# A nanobody against a Cytophagales toxin

Let's begin with a leucine. It sat in a loop of our target, a toxin from Cytophagales, and side chains from both CDR1 and CDR2 of the starting nanobody gathered around it. Nearby, CDR3 reached toward a strand and a helix.

Here is the target: MVLYQLSPAAEEDLIAIWLYLAENASEQVADNIIDELSDACQHLAQNPLTGRNRNELRKDLRSFPVSSYLIFYDIIALNHIVVRRVLHQRRDVNTILEG

And here is the starting nanobody: QVQLQESGGGLVQAGGSLRLSCAASGRLSSGVVFGWYRQAPGKERELVATINGDGDAIYADSVRGRFTIARDNAKNTVYLQMNSLNPEDTAVYYCNANGFNYRKREYSNYWGQGTQVTVSS

This is the structural model for those sequences.
């Protein structure tokens, strides 16, 4: 019994990632990357301590890398996470994650 | 190939204590997350406690304050100290090691064979 939820911002992030990859590579590449991100979210819900602690960005925030992206998430409870953002690893995450 | 071996189970009176150990043989990355799970007869396996390489730990509500998970990275061993045991804690306890190898880009997931804990009232 594992739960993960996507914040509205994380949902928008995934849509933007798909659109970018579909336009600049292919729909197949876009679908594959979204599948990898979804599989990782499921893994993180089951094993929430897998991601590294990112207290320097926001208290109790964690991140986990998938391909060129970082999944940022909070642990809500045992087997329950909320994915806050999914961002390209080369972006300025400090500015994006203001909160 | 990684193998996990639990030990320390047994029969104990209600209110008593046990310490479970799980020794990993083989090579594990420091990013591995250990967990203790338990399964009572007729019930689904449930997570009891989990700990990462940095010592961050999460506990199920039913055991918080009574159980403590600890990790010895030098010995590749994880422990579960179980205090104030009650009959509801009776189950087979399983060790789990789980992680992502960034170098190989591979998930890993290993389970032990389990050790029986029986708490008599």
């Amino acid at each position: 019994m594992v739960l993960y939820q996507l914040s509205p911002a994380a949902e928008e992030d995934l849509i933007a990632i798909w659109l970018y990859l579909a336009e600049n590579a292919s729909e197949q590449v876009a679908d594959n990357i979204i599948d990898e991100l979804s599989d990782a979210c499921q893994h993180l819900a089951q094993n929430p301590l897998t991601g590294r602690n990112r207290n320097e960005l926001r208290k109790d925030l964690r991140s986990f890398p998938v391909s060129s992206y970082l999944i940022f998430y909070d642990i809500i409870a045992l087997n329950h996470i909320v994915v806050r953002r999914v961002l390209h690893q080369r972006r300025d995450v400090n500015t994006i994650l203001e909160g | 190939q990684v193998q996990l071996q639990e030990s320390g189970g047994g029969l104990v009176q209600a209110g008593g204590s046990l310490r479970l150990s799980c020794a990993a043989s083989g090579r594990l990355s420091s990013g591995v997350v250990f967990g203790w799970y338990r399964q009572a007869p007729g019930k689904e396996r449930e997570l009891v406690a989990t700990i990462n390489g940095d010592g961050d730990a999460i506990y199920a509500d039913s055991v918080r304050g009574r159980f403590t998970i600890a990790r010895d990275n030098a010995k590749n061993t994880v422990y579960l100290q179980m205090n104030s045991l009650n009959p509801e804690d009776t189950a087979v306890y399983y060790c789990n090691a789980n992680g992502f190898n960034y170098r190989k880009r591979e998930y890993s997931n290993y389970w032990g064979q389990g050790t029986q804990v029986t708490v008599s009232s």

Numbering runs sequentially along each chain, with no antibody scheme, and our leucine is the target's Leu49. All structures and outcomes here were computed, so experiments might tell a different story. Each trial mutated the best nanobody so far, which I'll call the reference.

## CDR1 and CDR3

In the first trial, Val33His/Tyr102Leu gave what was predicted to be a poorer binder than the starting design. Val33, in CDR1, had rested against the target's Leu49 and Thr50, and Tyr102, in CDR3, against its Pro65. The variant could not be placed reliably. A polar ring may fit badly beside Leu49, but either mutation could have been responsible.

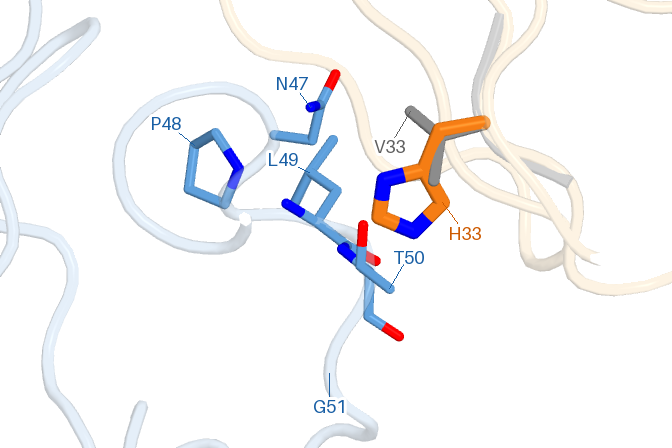
Val33His laid onto the earlier pose near the target's Leu49 and Thr50, with the old side chain gray, the new one orange and target residues blue. The close-ups each come from a single predicted structure, whose polar contacts are dashed; the text counts only contacts that most of the models share.

The model said Gly31Asn/Tyr107Phe weakened the interface. Gly31, in CDR1, had made no lasting contact, while Tyr107, in CDR3, had leaned on His43 of the target's helix. Phenylalanine kept the ring and dropped the hydroxyl, but without a trustworthy pose, the contacts offered no explanation.

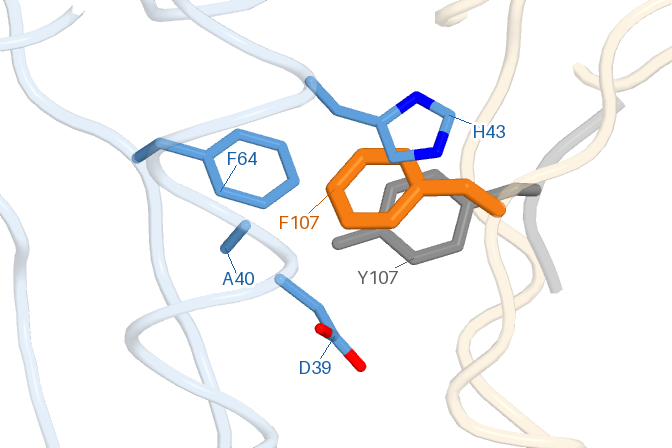
Tyr107Phe near the target's Ala40, His43 and Phe64.

Asn98Ser, in CDR3, was predicted to leave binding about unchanged, and the reference stayed. Asparagine had both packed against the target's Asn47 and hydrogen-bonded to it. The shorter serine kept only the hydrogen bond, which suggests that this was the more useful interaction.

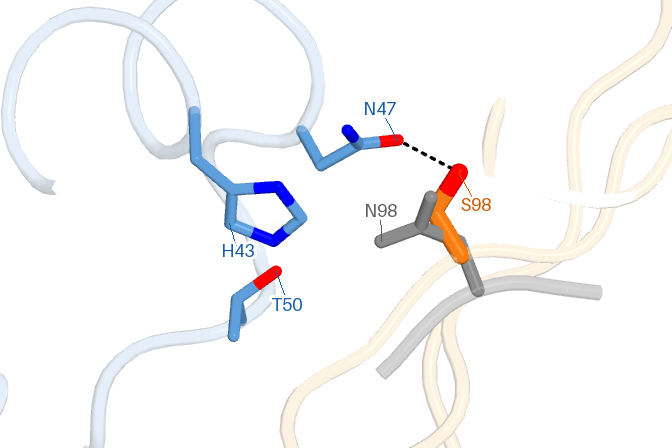
Asn98Ser beside the target's Asn47.

Next came Ala57Met/Asn96Ser/Asn98Leu/Phe100Met, a poorer binder by prediction, with no dependable pose. Ala57, in CDR2, had only grazed the target's Leu49, and Asn96, in CDR3, had no regular partner. Leucine at 98 could not hydrogen-bond through its side chain to the target's Asn47, and methionine at 100 removed the ring that had lain on its Phe64. Both were plausible costs, though neither was isolated.

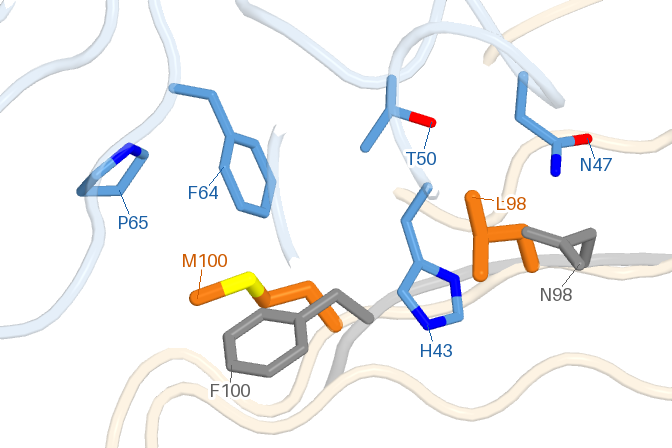
Asn98Leu/Phe100Met near the target's Asn47 and Phe64.

According to the model, Arg105Ile weakened the interface. This CDR3 arginine had merely brushed the target's Ser67, yet its replacement left no convincing pose, so contacts hardly account for the result. Perhaps the loop preferred a flexible, charged side chain to a branched, greasy one.

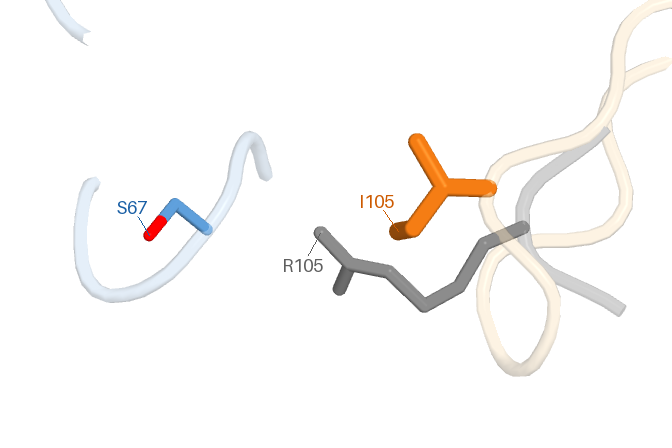
Arg105Ile laid onto the earlier pose near the target's Ser67.

## The Leu49 patch and its neighbors

Ile58Tyr/Tyr102Leu was predicted to weaken binding, and its placement was uncertain. Ile58, in CDR2, had nestled among the target's Leu49, Ile75 and Leu78, a hydrophobic patch where tyrosine may have been too bulky. But the variant also removed the ring from the target's Pro65, so we cannot separate the two effects.

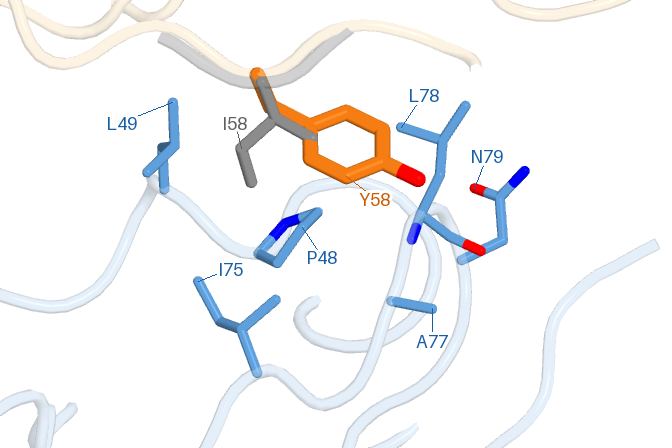
Ile58Tyr laid onto the earlier pose among the target's Leu49, Ile75 and Leu78.

With Arg105Lys/Tyr107Trp, we had a far better predicted binder, and both mutations entered the reference. Lys105 stayed positive and had no consistent partner. At 107, tyrosine had packed only against the target's His43, whereas tryptophan also reached its Ala40, Thr50 and Phe64. The larger ring thus spanned helix, loop and strand. That is the likelier source of the gain, although tryptophan was not tested alone.

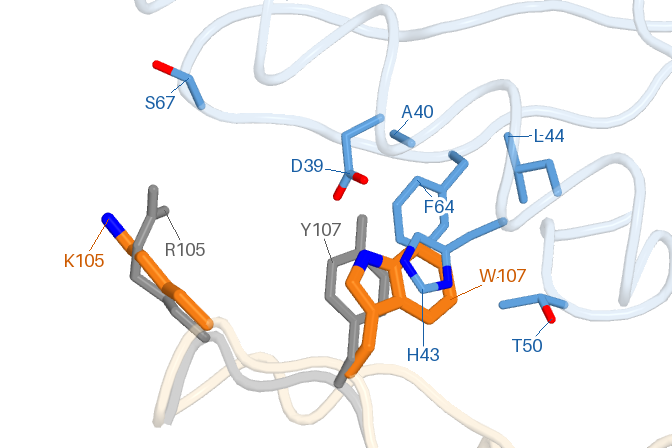
Tyr107Trp/Arg105Lys with the target's Ala40, His43, Thr50, Phe64 and Ser67.

The model had Ile58Val/Tyr102Gly weakening the interface. Valine, one carbon shorter, still met the target's Leu49 and Leu78 but fell short of Ile75. Glycine at 102 gave up the contact with the target's Pro65. Both mutations uncovered nonpolar surface, and either may have hurt.

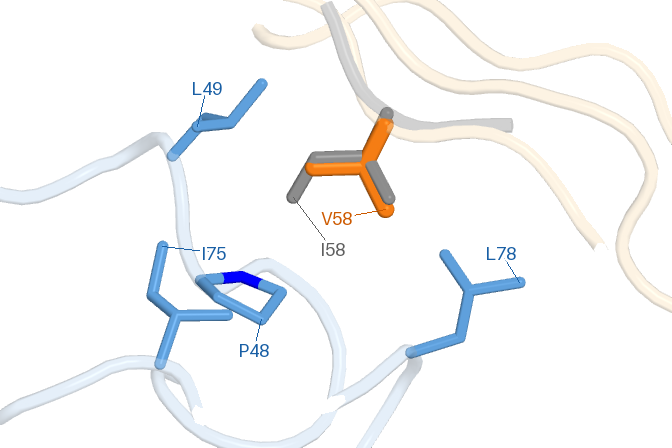
Ile58Val beside the target's Leu49, Ile75 and Leu78.

Ile51Leu/Asp56Pro/Phe100Tyr/Tyr102Phe was predicted to weaken binding greatly, and no reliable pose emerged. In CDR2, Ile51 had just skimmed the target's Leu49, while Asp56 had packed against it and formed a salt bridge with the target's Arg62. Proline removed that charge and would constrain the backbone, making it my main suspect. The CDR3 mutations only added or removed a hydroxyl on the rings facing the target's Phe64 and Pro65.

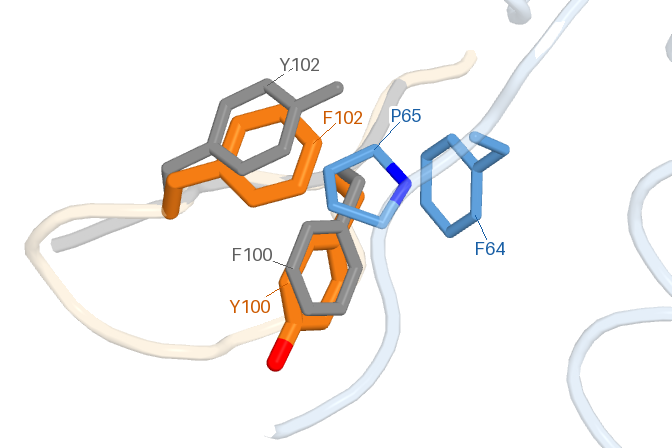
Tyr102Phe/Phe100Tyr laid onto the earlier pose by the target's Phe64 and Pro65.

Ile58Leu, on its own, came out as a better predicted binder and became the reference. Leucine touched the same target residues as isoleucine: Leu49, Ile75 and Leu78. The contacts therefore don't explain the gain, but moving the branch one carbon outward may have given a snugger fit.

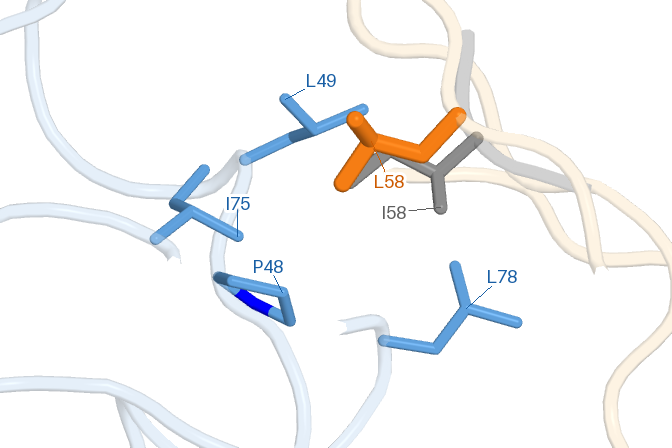
Ile58Leu among the target's Leu49, Ile75 and Leu78.

## Around Phe64

The model said Phe100Tyr/Asn109Ser strengthened the interface, and both were carried forward. Tyr100 lay against the target's Phe64 just as phenylalanine had, and CDR3 position 109 made no lasting contact before or after. No new contact explained the improvement. We did learn that tyrosine at 100 was tolerated, despite its part in the earlier variant carrying Asp56Pro.

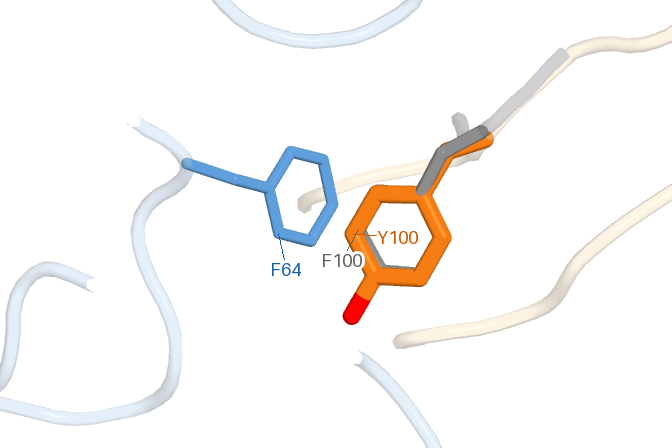
Phe100Tyr against the target's Phe64.

Gly31Asn/Val32Ser/Gly53Thr/Tyr102Phe was predicted to strengthen binding, and all four joined the reference. Asn31 now rested against the target's Thr50, which glycine had not. Positions 32, in CDR1, and 53, in CDR2, remained without steady partners. By now Tyr102 had been touching both Phe64 and Pro65 of the target, and phenylalanine kept those contacts, so the hydroxyl seemed dispensable. Notice that Gly31Asn and Tyr102Phe had each appeared in a losing variant: a group's outcome need not apply to every member.

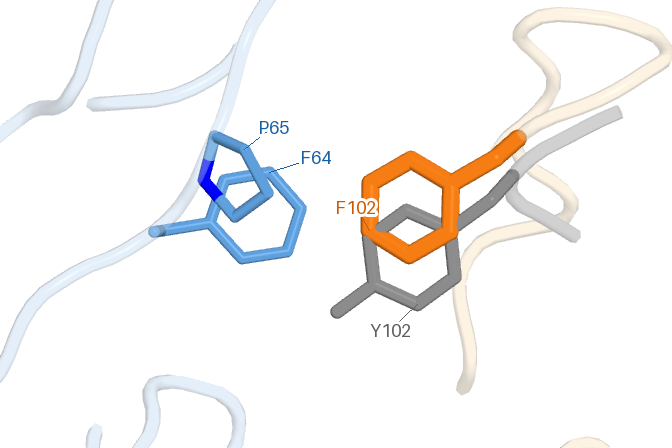
Tyr102Phe against the target's Phe64 and Pro65.

Asn98Lys/Tyr100Thr made a far poorer binder in the prediction. Lysine still lay against the target's Asn47 but lost the hydrogen bond. Threonine only grazed the target's Thr50 and Phe64, and the binder's unchanged Phe102 lost its hold on Phe64 too. The ring at 100 may therefore have supported its neighbor as well as making its own contact.

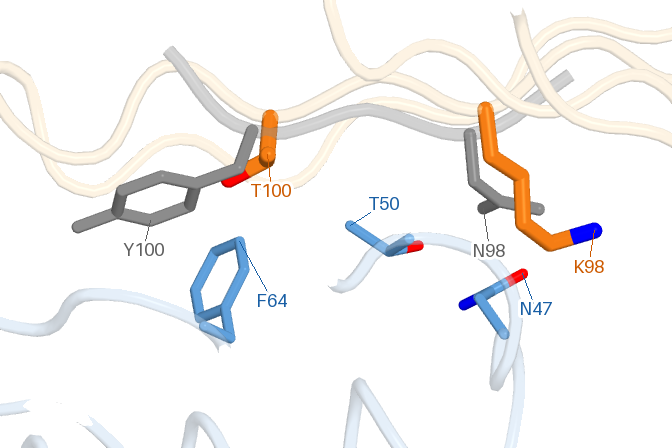
Asn98Lys/Tyr100Thr near the target's Asn47, Thr50 and Phe64.

## Polar positions in CDR2 and CDR3

In the model, Asn52Thr/Lys105Arg weakened the interface sharply. Asn52, in CDR2, had packed against the target's Leu49 and hydrogen-bonded to its backbone; threonine retained only the packing. The binder's Asn31 also slipped off the target's Thr50. Arg105 did form a salt bridge with the target's Glu36, which lysine had scarcely reached, but a new charge pair was evidently not enough. The lost backbone bond seems the likelier cost.

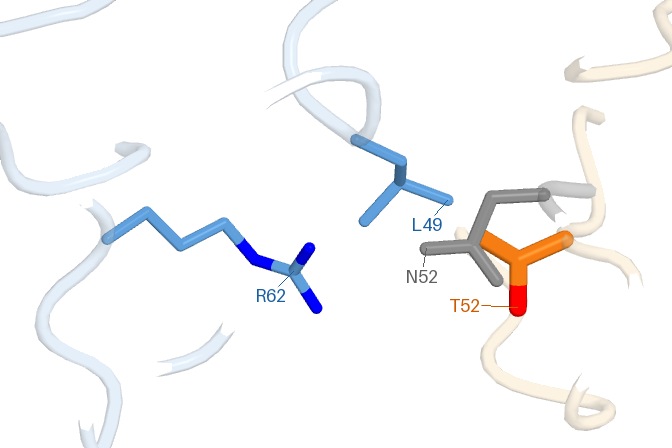
Asn52Thr near the target's Leu49 and Arg62.

Asn101Asp/Lys104Thr was predicted to leave binding much as it was, so the reference stood. Neither CDR3 position engaged the target consistently, before or after. That probably explains why a shift toward negative charge mattered so little.

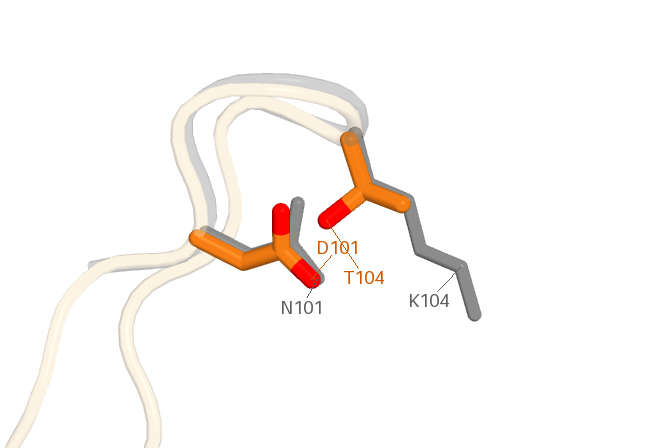
Asn101Asp/Lys104Thr, with no target residue close enough to be drawn.

Asn52Gly/Asp56Thr/Leu58Ile/Asn98Ile yielded a far poorer predicted binder. Gly52 lost the bond to the target's Leu49 backbone and nearly all contact with that residue. Thr56 packed against Leu49 but traded the salt bridge to the target's Arg62 for a hydrogen bond, while the binder's Asp54 took up the charge pairing. Ile58 kept the same partners, though it undid an earlier gain. Ile98 touched the target's Asn47 without bonding to it, and the binder's Trp107 lost the target's Ala40. With so many losses, no single mutation can take the blame.

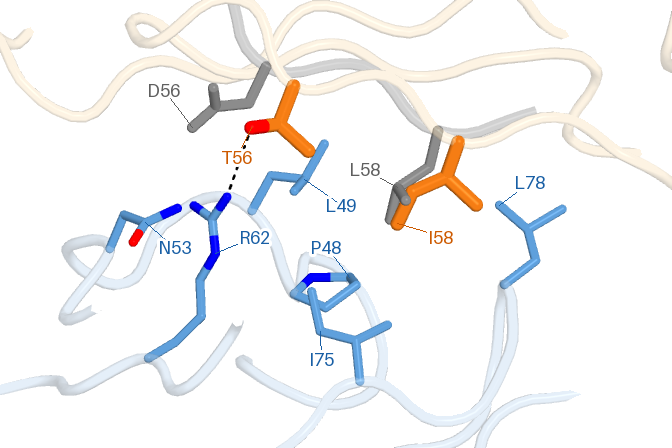
Leu58Ile/Asp56Thr near the target's Leu49, Arg62, Ile75 and Leu78.

## What the target asks for

The best design overall was the reference established by Gly31Asn/Val32Ser/Gly53Thr/Tyr102Phe, which also carried Ile58Leu, Phe100Tyr, Arg105Lys, Tyr107Trp and Asn109Ser. It was predicted to bind far better than the start, with a confidently modelled interface.

Here is its sequence: QVQLQESGGGLVQAGGSLRLSCAASGRLSSNSVFGWYRQAPGKERELVATINTDGDALYADSVRGRFTIARDNAKNTVYLQMNSLNPEDTAVYYCNANGYNFRKKEWSSYWGQGTQVTVSS

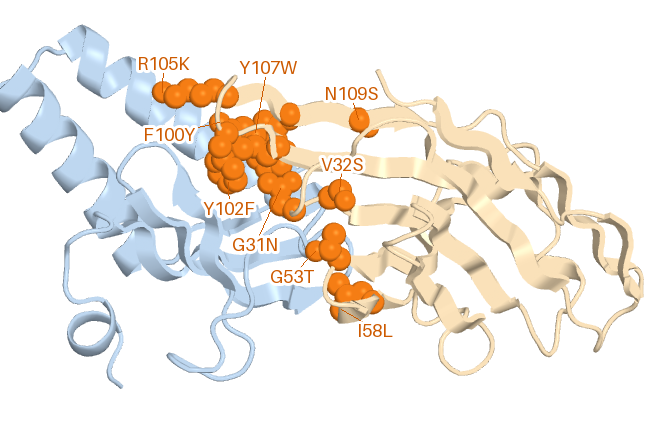
The whole final complex, with the target pale blue, the binder pale orange and side chains that differ from the start as orange spheres.

So what did the predictions favor? Around the target's Leu49, Ile75 and Leu78, they favored aliphatic side chains: leucine at binder position 58, alongside Val33 and the framework's Leu47. In CDR3 they favored aromatic rings, with Tyr100 and Phe102 on the target's Phe64, the latter also covering Pro65. The binder's Trp107 ended up spanning the target's Ala40, His43, Leu44, Thr50 and Phe64.

They also favored well-placed polar groups on the binder: Asn52 for the target's Leu49 backbone, Asp56 for its Arg62, and asparagine or serine at 98 for its Asn47. Asn31 added contact with the target's Thr50, while binder positions 101 and 104 tolerated the polar changes tried.

The predictions argued against losing those polar interactions, removing the rings at 100 or 102, putting valine or tyrosine at 58, and putting isoleucine at 105. Only the last of these was tested alone, so the others remain inferences from combined mutations.